# Editing a minibinder against a DUF6869 domain-containing protein

The target is a DUF6869 domain-containing protein from Rhodanobacteraceae.

Target sequence: MNAASDIDIAKAWVVVHKAEMDSEVRDANFWAYMSLDELRESNLERYWKVINEIWRLDDSDLILSNLAAGPIEDLLVSAGNIFIERIEVNTKVDERFRVMLGMVWKDDMPDDIWERVERAS

Starting minibinder sequence: MGKINSDGFSSRVFKWAKKNNVDPEDILYYDAKGWEIFQELKAEYEAEGLDDEDSLKEFYKEFLELLDELLEEENA

Co-folded model of the target and the binder:
Amino acid sequence: MNAASDIDIAKAWVVVHKAEMDSEVRDANFWAYMSLDELRESNLERYWKVINEIWRLDDSDLILSNLAAGPIEDLLVSAGNIFIERIEVNTKVDERFRVMLGMVWKDDMPDDIWERVERAS
Amino acid sequence: MGKINSDGFSSRVFKWAKKNNVDPEDILYYDAKGWEIFQELKAEYEAEGLDDEDSLKEFYKEFLELLDELLEEENA
């Protein structure tokens, strides 16, 4: 797969989650999971940008819950110290992002990051 | 949210697959099979009235254990 743009990844990520299980559309867009996960390891700023493009494209409960359970939790676990302030800002300016943050589990998150997540949500 | 629902399902399967080094070509298989397992387990929990927050955490723990078992069976 050739490198995709941030907006292409975000669109496909939305489409794959809204597609019916075991469907051609789901198969065709599954690459978006792999691409976003690759960014988490290679380019955290693009990862963050794509996350923000996703919820701005679609803020349904389905999309927000998958952002919370996947990319947002992973970001907070591995790089919360870098991104926690940005997350706090988003929760103050957007209620849907705040709702999404409330769906996040502590998992392996450092205690100090988790306390800020609890306070912000 | 105290009810068991499919919120976050796909993200949790993908995260599980990455942690277990599932080959990328096989992840869609586990996505589809995981959905079947999820629906069956959800029906069991709902039949017993298990829908509070603690039950939701236990549900996902058990779900991931069932995926572990499926992976072991497929690699046997």

All structures and binding outcomes here are computational predictions, and none has been measured.

## Design 1: A32N

For this binder, A32N is predicted to be binding-neutral relative to the starting sequence, which is the baseline until an edit improves on it. In binder helix 2, A32 only grazes target M21 and D22. Asparagine reaches D22 and hydrogen-bonds to its side chain and backbone. These bonds may do little more than replace bonds to water, and the edit is not kept.

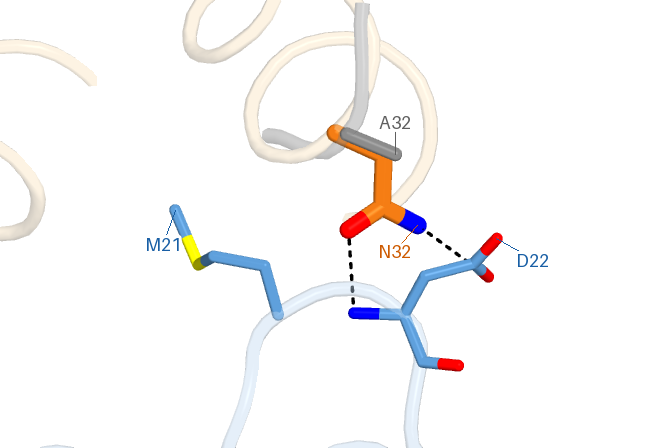
A32N beside target M21 and D22, with the old side chain in gray, the new one in orange and target residues in blue. Dashes in these pictures mark polar contacts in a single prediction; the text counts only contacts that most of the models share.

## Design 2: A32I

There is reason to expect that A32I makes binding to the target neither stronger nor weaker. Isoleucine rests against target D22, which alanine hardly reaches. Neither a polar nor a hydrophobic contact with D22 brings a gain, suggesting that this position contributes little. The baseline keeps A32.

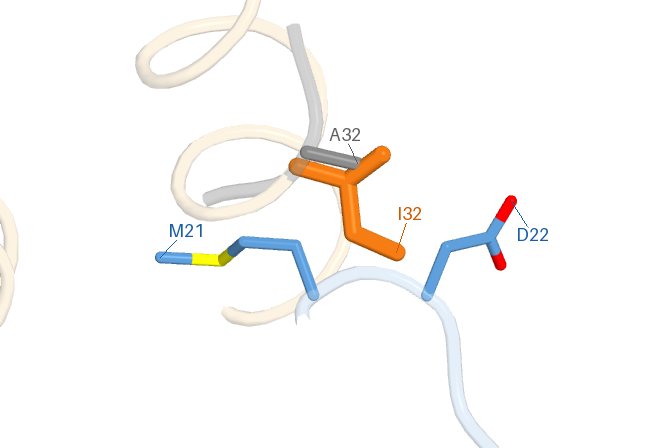
A32I with target M21 and D22.

## Design 3: S11Y

The predicted effect of S11Y is to weaken binding. In binder helix 1, S11 nestles against target N66 and A69 and forms a hydrogen-bond network with N66. Tyrosine instead reaches target Y33, G70 and P71 and hydrogen-bonds to D74. Nearby, binder G8 loses its backbone hydrogen bond to target S65, and binder R12 and K15 lose their contacts with target A69. The ring is probably too bulky for the close fit that serine allows, and S11 stays.

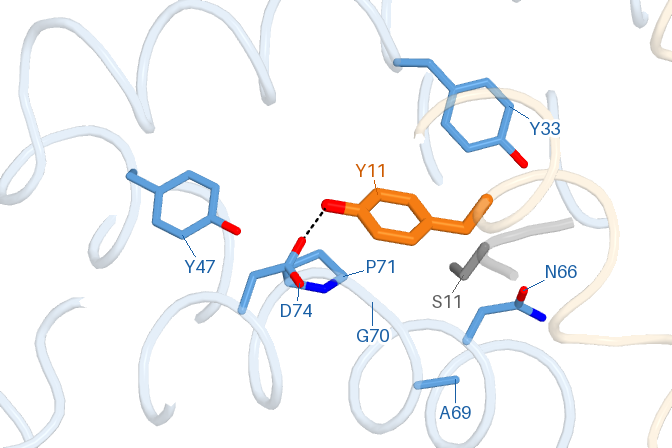
S11Y among target Y33, Y47, N66, A69, G70, P71 and D74.

## Design 4: R12I

The R12I design is predicted to associate with the target less readily than the baseline. R12, in binder helix 1, lies against target A69 and W105 and forms a salt bridge with E73. The shorter, uncharged isoleucine only brushes A69. The preceding binder loop also lets go of target S65, and binder D7 ends up near the like charge of target D61. Both the reach and the charge of arginine seem useful, and the edit is dropped.

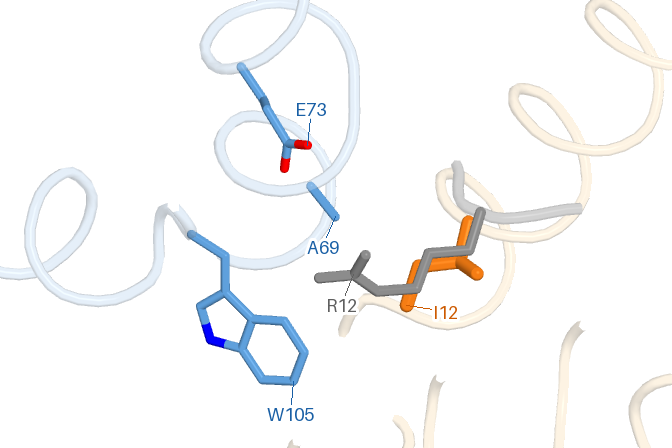
R12I with target A69, E73 and W105.

## Design 5: K57E

In the model, K57E helps binding. Neither lysine nor glutamate makes a lasting target contact from this position in binder helix 3. Elsewhere, binder K19 gains a salt bridge with target D107 and binder L28 meets target R26, while binder F14 loses touch with target M34 and D37. The charge reversal may act indirectly, but the contacts do not establish how. K57E enters the baseline.

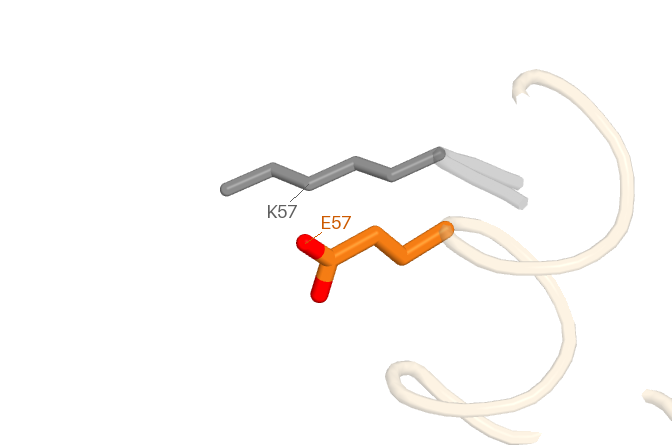
K57E, with no target residue close enough to be drawn.

## Design 6: R12E

R12E is expected to make binding much weaker. Glutamate still touches target A69, but the arginine's contact with W105 and salt bridge with E73 are gone. Binder D7 and G8 again leave target S65, with D7 moving to target L62 and N66, and binder F14 trades target F30 for M34. A negative charge is probably unwelcome near the target's acidic E73 and D74. The baseline retains R12.

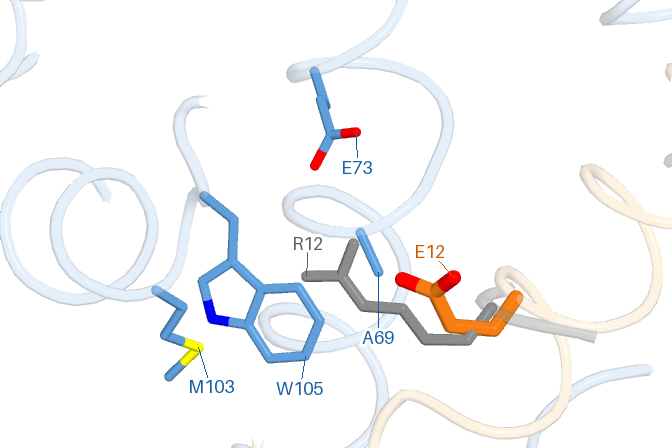
R12E with target A69, E73, M103 and W105.

## Design 7: E25D

What E25D does to predicted binding is leave it as is. This position in binder helix 2 has no persistent contact with the target before or after the edit. Shortening the side chain while preserving its charge plausibly changes little for the interface. E25 remains.

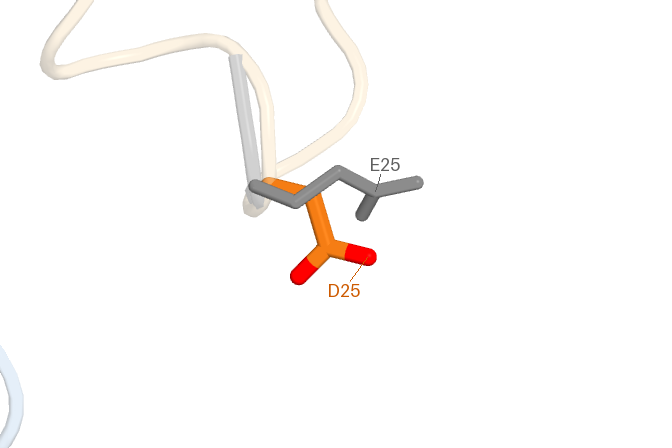
E25D, with no target residue near enough to show.

## Design 8: D31F

With D31F, the binder is modelled as associating less readily than the baseline. D31, in binder helix 2, touches target M21 and forms a salt bridge with R26. Phenylalanine gives these up and settles against target F30 and Y33, while binder F14 loses F30 and picks up target M34 and D37. The new ring may compete with F14 for the same aromatic patch, a poor exchange for a charge pair. The edit is not kept.

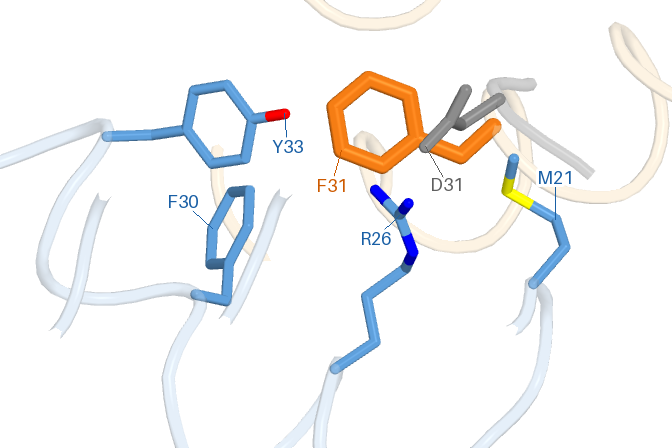
D31F with target M21, R26, F30 and Y33.

## Design 9: W35F

For this binder, W35F is computed to be binding-neutral. Tryptophan in binder helix 2 leans on target M21, and phenylalanine does the same. The smaller ring appears to offer the methionine enough hydrophobic surface. With no gain from the edit, the baseline keeps W35.

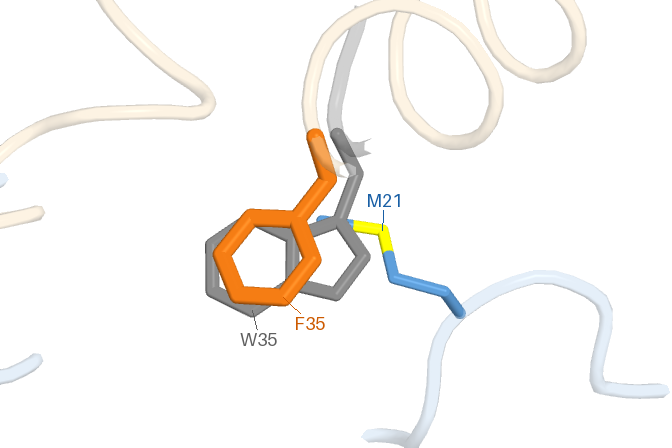
W35F beside target M21.

## Design 10: L28N

There is reason to expect that L28N makes binding weaker. L28, in binder helix 2, spans target R26, D27 and F30. Asparagine replaces that packing with a hydrogen bond to D27, and binder K19 loses its salt bridge with target D107. New contacts from binder A32 to target D22 and from binder L56 to target W105 do not compensate. A nonpolar side chain probably suits the surface beside F30 better, and L28 stays.

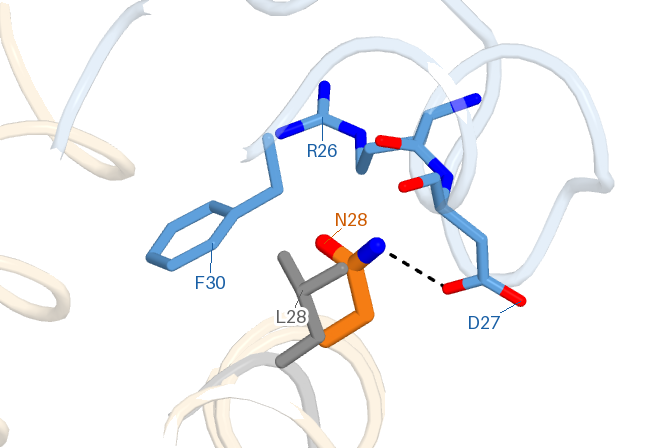
L28N with target R26, D27 and F30.

## Design 11: D54V

The predicted effect of D54V is to strengthen binding. The position lies in a binder loop, where neither aspartate nor valine consistently reaches the target. Elsewhere, binder S10 gains a backbone hydrogen bond to target N66, binder F14 regains target M34 and D37, and binder K18 is no longer close to the like charge of target R40. These shifts could contribute, though their link to the edit is unclear. D54V joins K57E in the baseline.

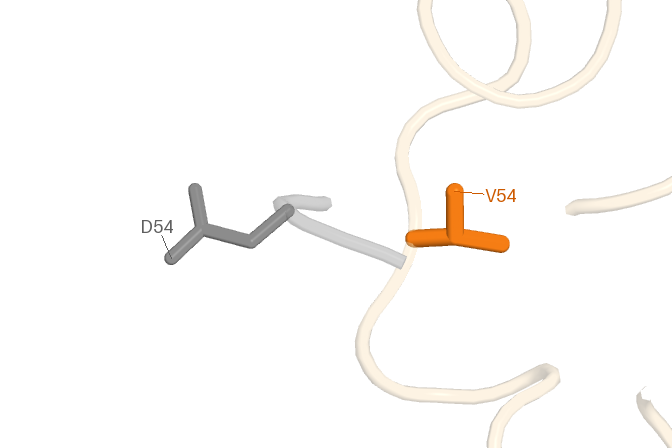
D54V, with no target residue close enough to be drawn.

## Design 12: R12A

The R12A design is predicted to associate far less readily than the baseline. Alanine keeps none of the arginine's contacts with target A69, E73 and W105. Binder G8 also loses its hydrogen bond to target S65, and binder D31 loses touch with target M21. Since alanine adds neither bulk nor charge, the result suggests that the arginine's own interactions matter. R12 is retained.

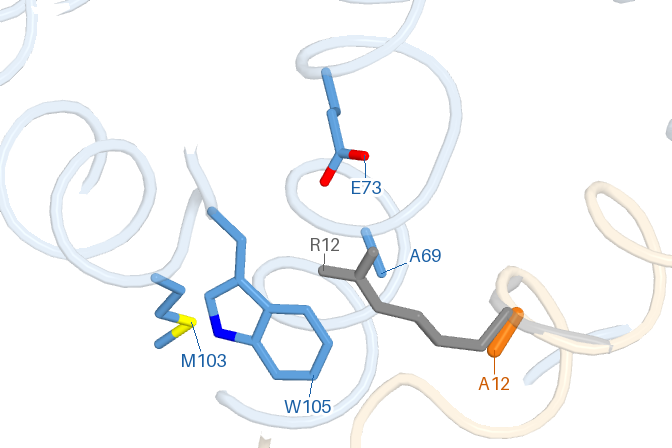
R12A with target A69, E73, M103 and W105.

## Design 13: L56N

For this binder, L56N is predicted to help binding. In the baseline, L56 in binder helix 3 rests against target W105, whereas asparagine only skims it. Binder F14 gains target H17 and gives up M34 and D37, and binder S10 loses its backbone bond to target N66. The contacts do not explain the gain, and those added with D54V now look dispensable. L56N is carried forward with D54V/K57E.

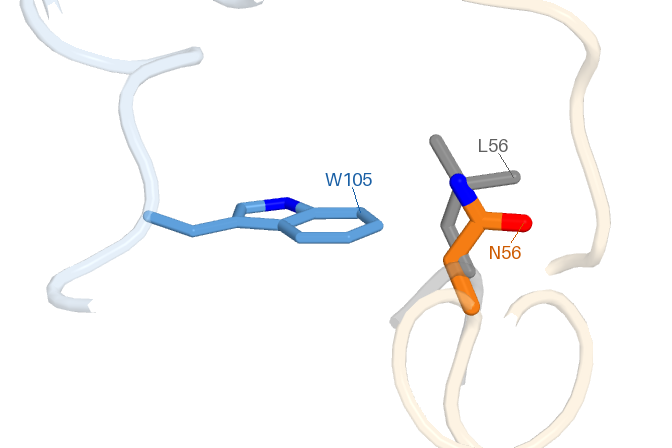
L56N beside target W105.

## Design 14: E57V

E57V is expected to make binding neither stronger nor weaker. In the current baseline, E57 in binder helix 3 touches target W105, and valine preserves that contact. A negative charge therefore seems unnecessary here, and the earlier benefit of K57E may have come from removing lysine. E57 stays.

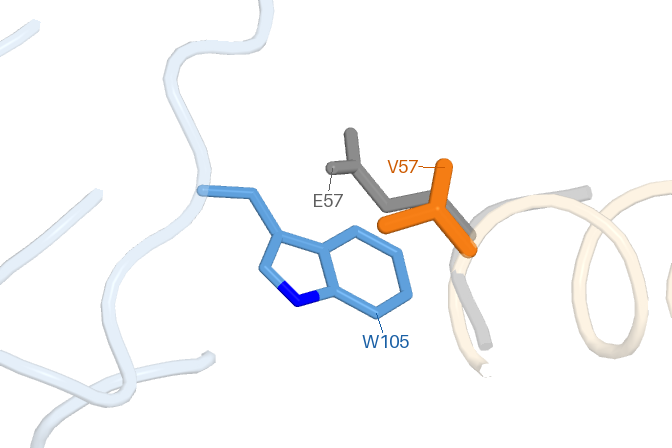
E57V beside target W105.

## Design 15: R12W

What R12W does to modelled binding is weaken it greatly. Like arginine, tryptophan lies against target A69 and W105, but it cannot form the salt bridge with E73. Binder G8 again loses its bond to target S65, and binder F14 shifts from target H17 to M34 and D37. Packing alone appears insufficient at this position, and the edit is dropped.

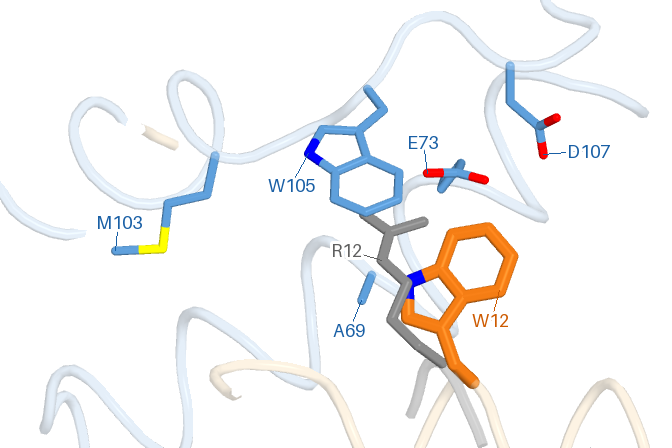
R12W with target A69, E73, M103, W105 and D107.

## Design 16: Y60M

The Y60M design is predicted to associate about as readily as the baseline. Tyrosine and methionine both sit against target W105 from binder helix 3. This contact seems to need neither the aromatic ring nor the hydroxyl of tyrosine. The baseline keeps Y60.

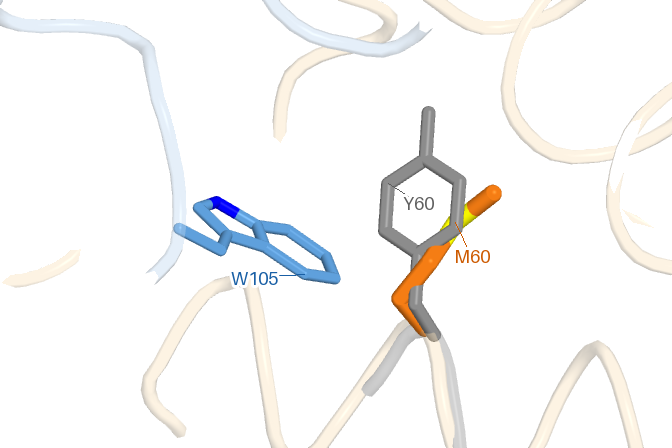
Y60M beside target W105.

## The resulting binder

The best design overall is design 13, carrying D54V/L56N/K57E. Its predicted binding is far better than that of the starting sequence, and its interface is modelled with confidence.

Final sequence: MGKINSDGFSSRVFKWAKKNNVDPEDILYYDAKGWEIFQELKAEYEAEGLDDEVSNEEFYKEFLELLDELLEEENA

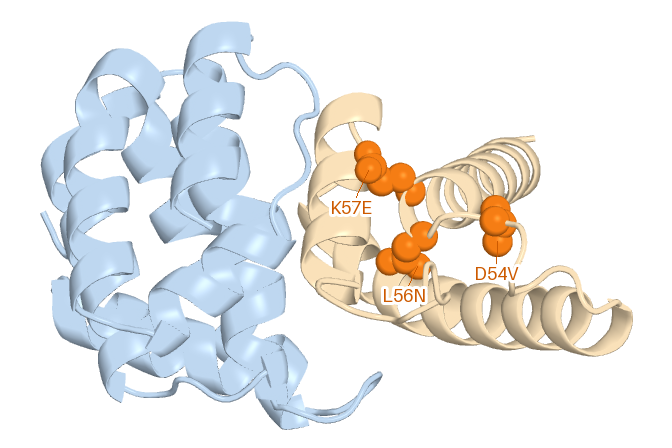
The whole final complex, with the target in pale blue, the binder in pale orange and the D54V/L56N/K57E side chains as orange spheres.

## What this target wants from a binder

The predictions favor positive side chains on binder helix 1 facing the target's acidic residues. The clearest case is arginine at position 12, which pairs with target E73 while lying against A69 and W105. Isoleucine weakens predicted binding, and glutamate, alanine and tryptophan weaken it greatly. Each loses both the salt bridge and the bond from binder G8 to target S65. Binder K15 pairs with target E73 and D74, and binder K18 with target D37, though neither lysine is tested by an edit. At position 11, a small serine bonded to target N66 is favored over bulky tyrosine.

On binder helix 2, the predictions favor hydrophobic L28 against target R26, D27 and F30, and acidic D31 opposite target R26. Asparagine at 28 and phenylalanine at 31 are best avoided, despite the new contacts they make. The untested binder residues F14 and I27 also cover target F30. There is more freedom at binder position 35, where either tryptophan or phenylalanine suits target M21, and at position 60, where tyrosine or methionine suits target W105. Added contacts from position 32 bring no predicted benefit.

All the predicted gains come from binder positions at or beyond the edge of the interface: valine at 54, asparagine at 56 and glutamate at 57, where valine does about as well. Their mechanism is uncertain, but the predictions favor adopting them while preserving the central salt bridges, hydrogen bonds and hydrophobic packing.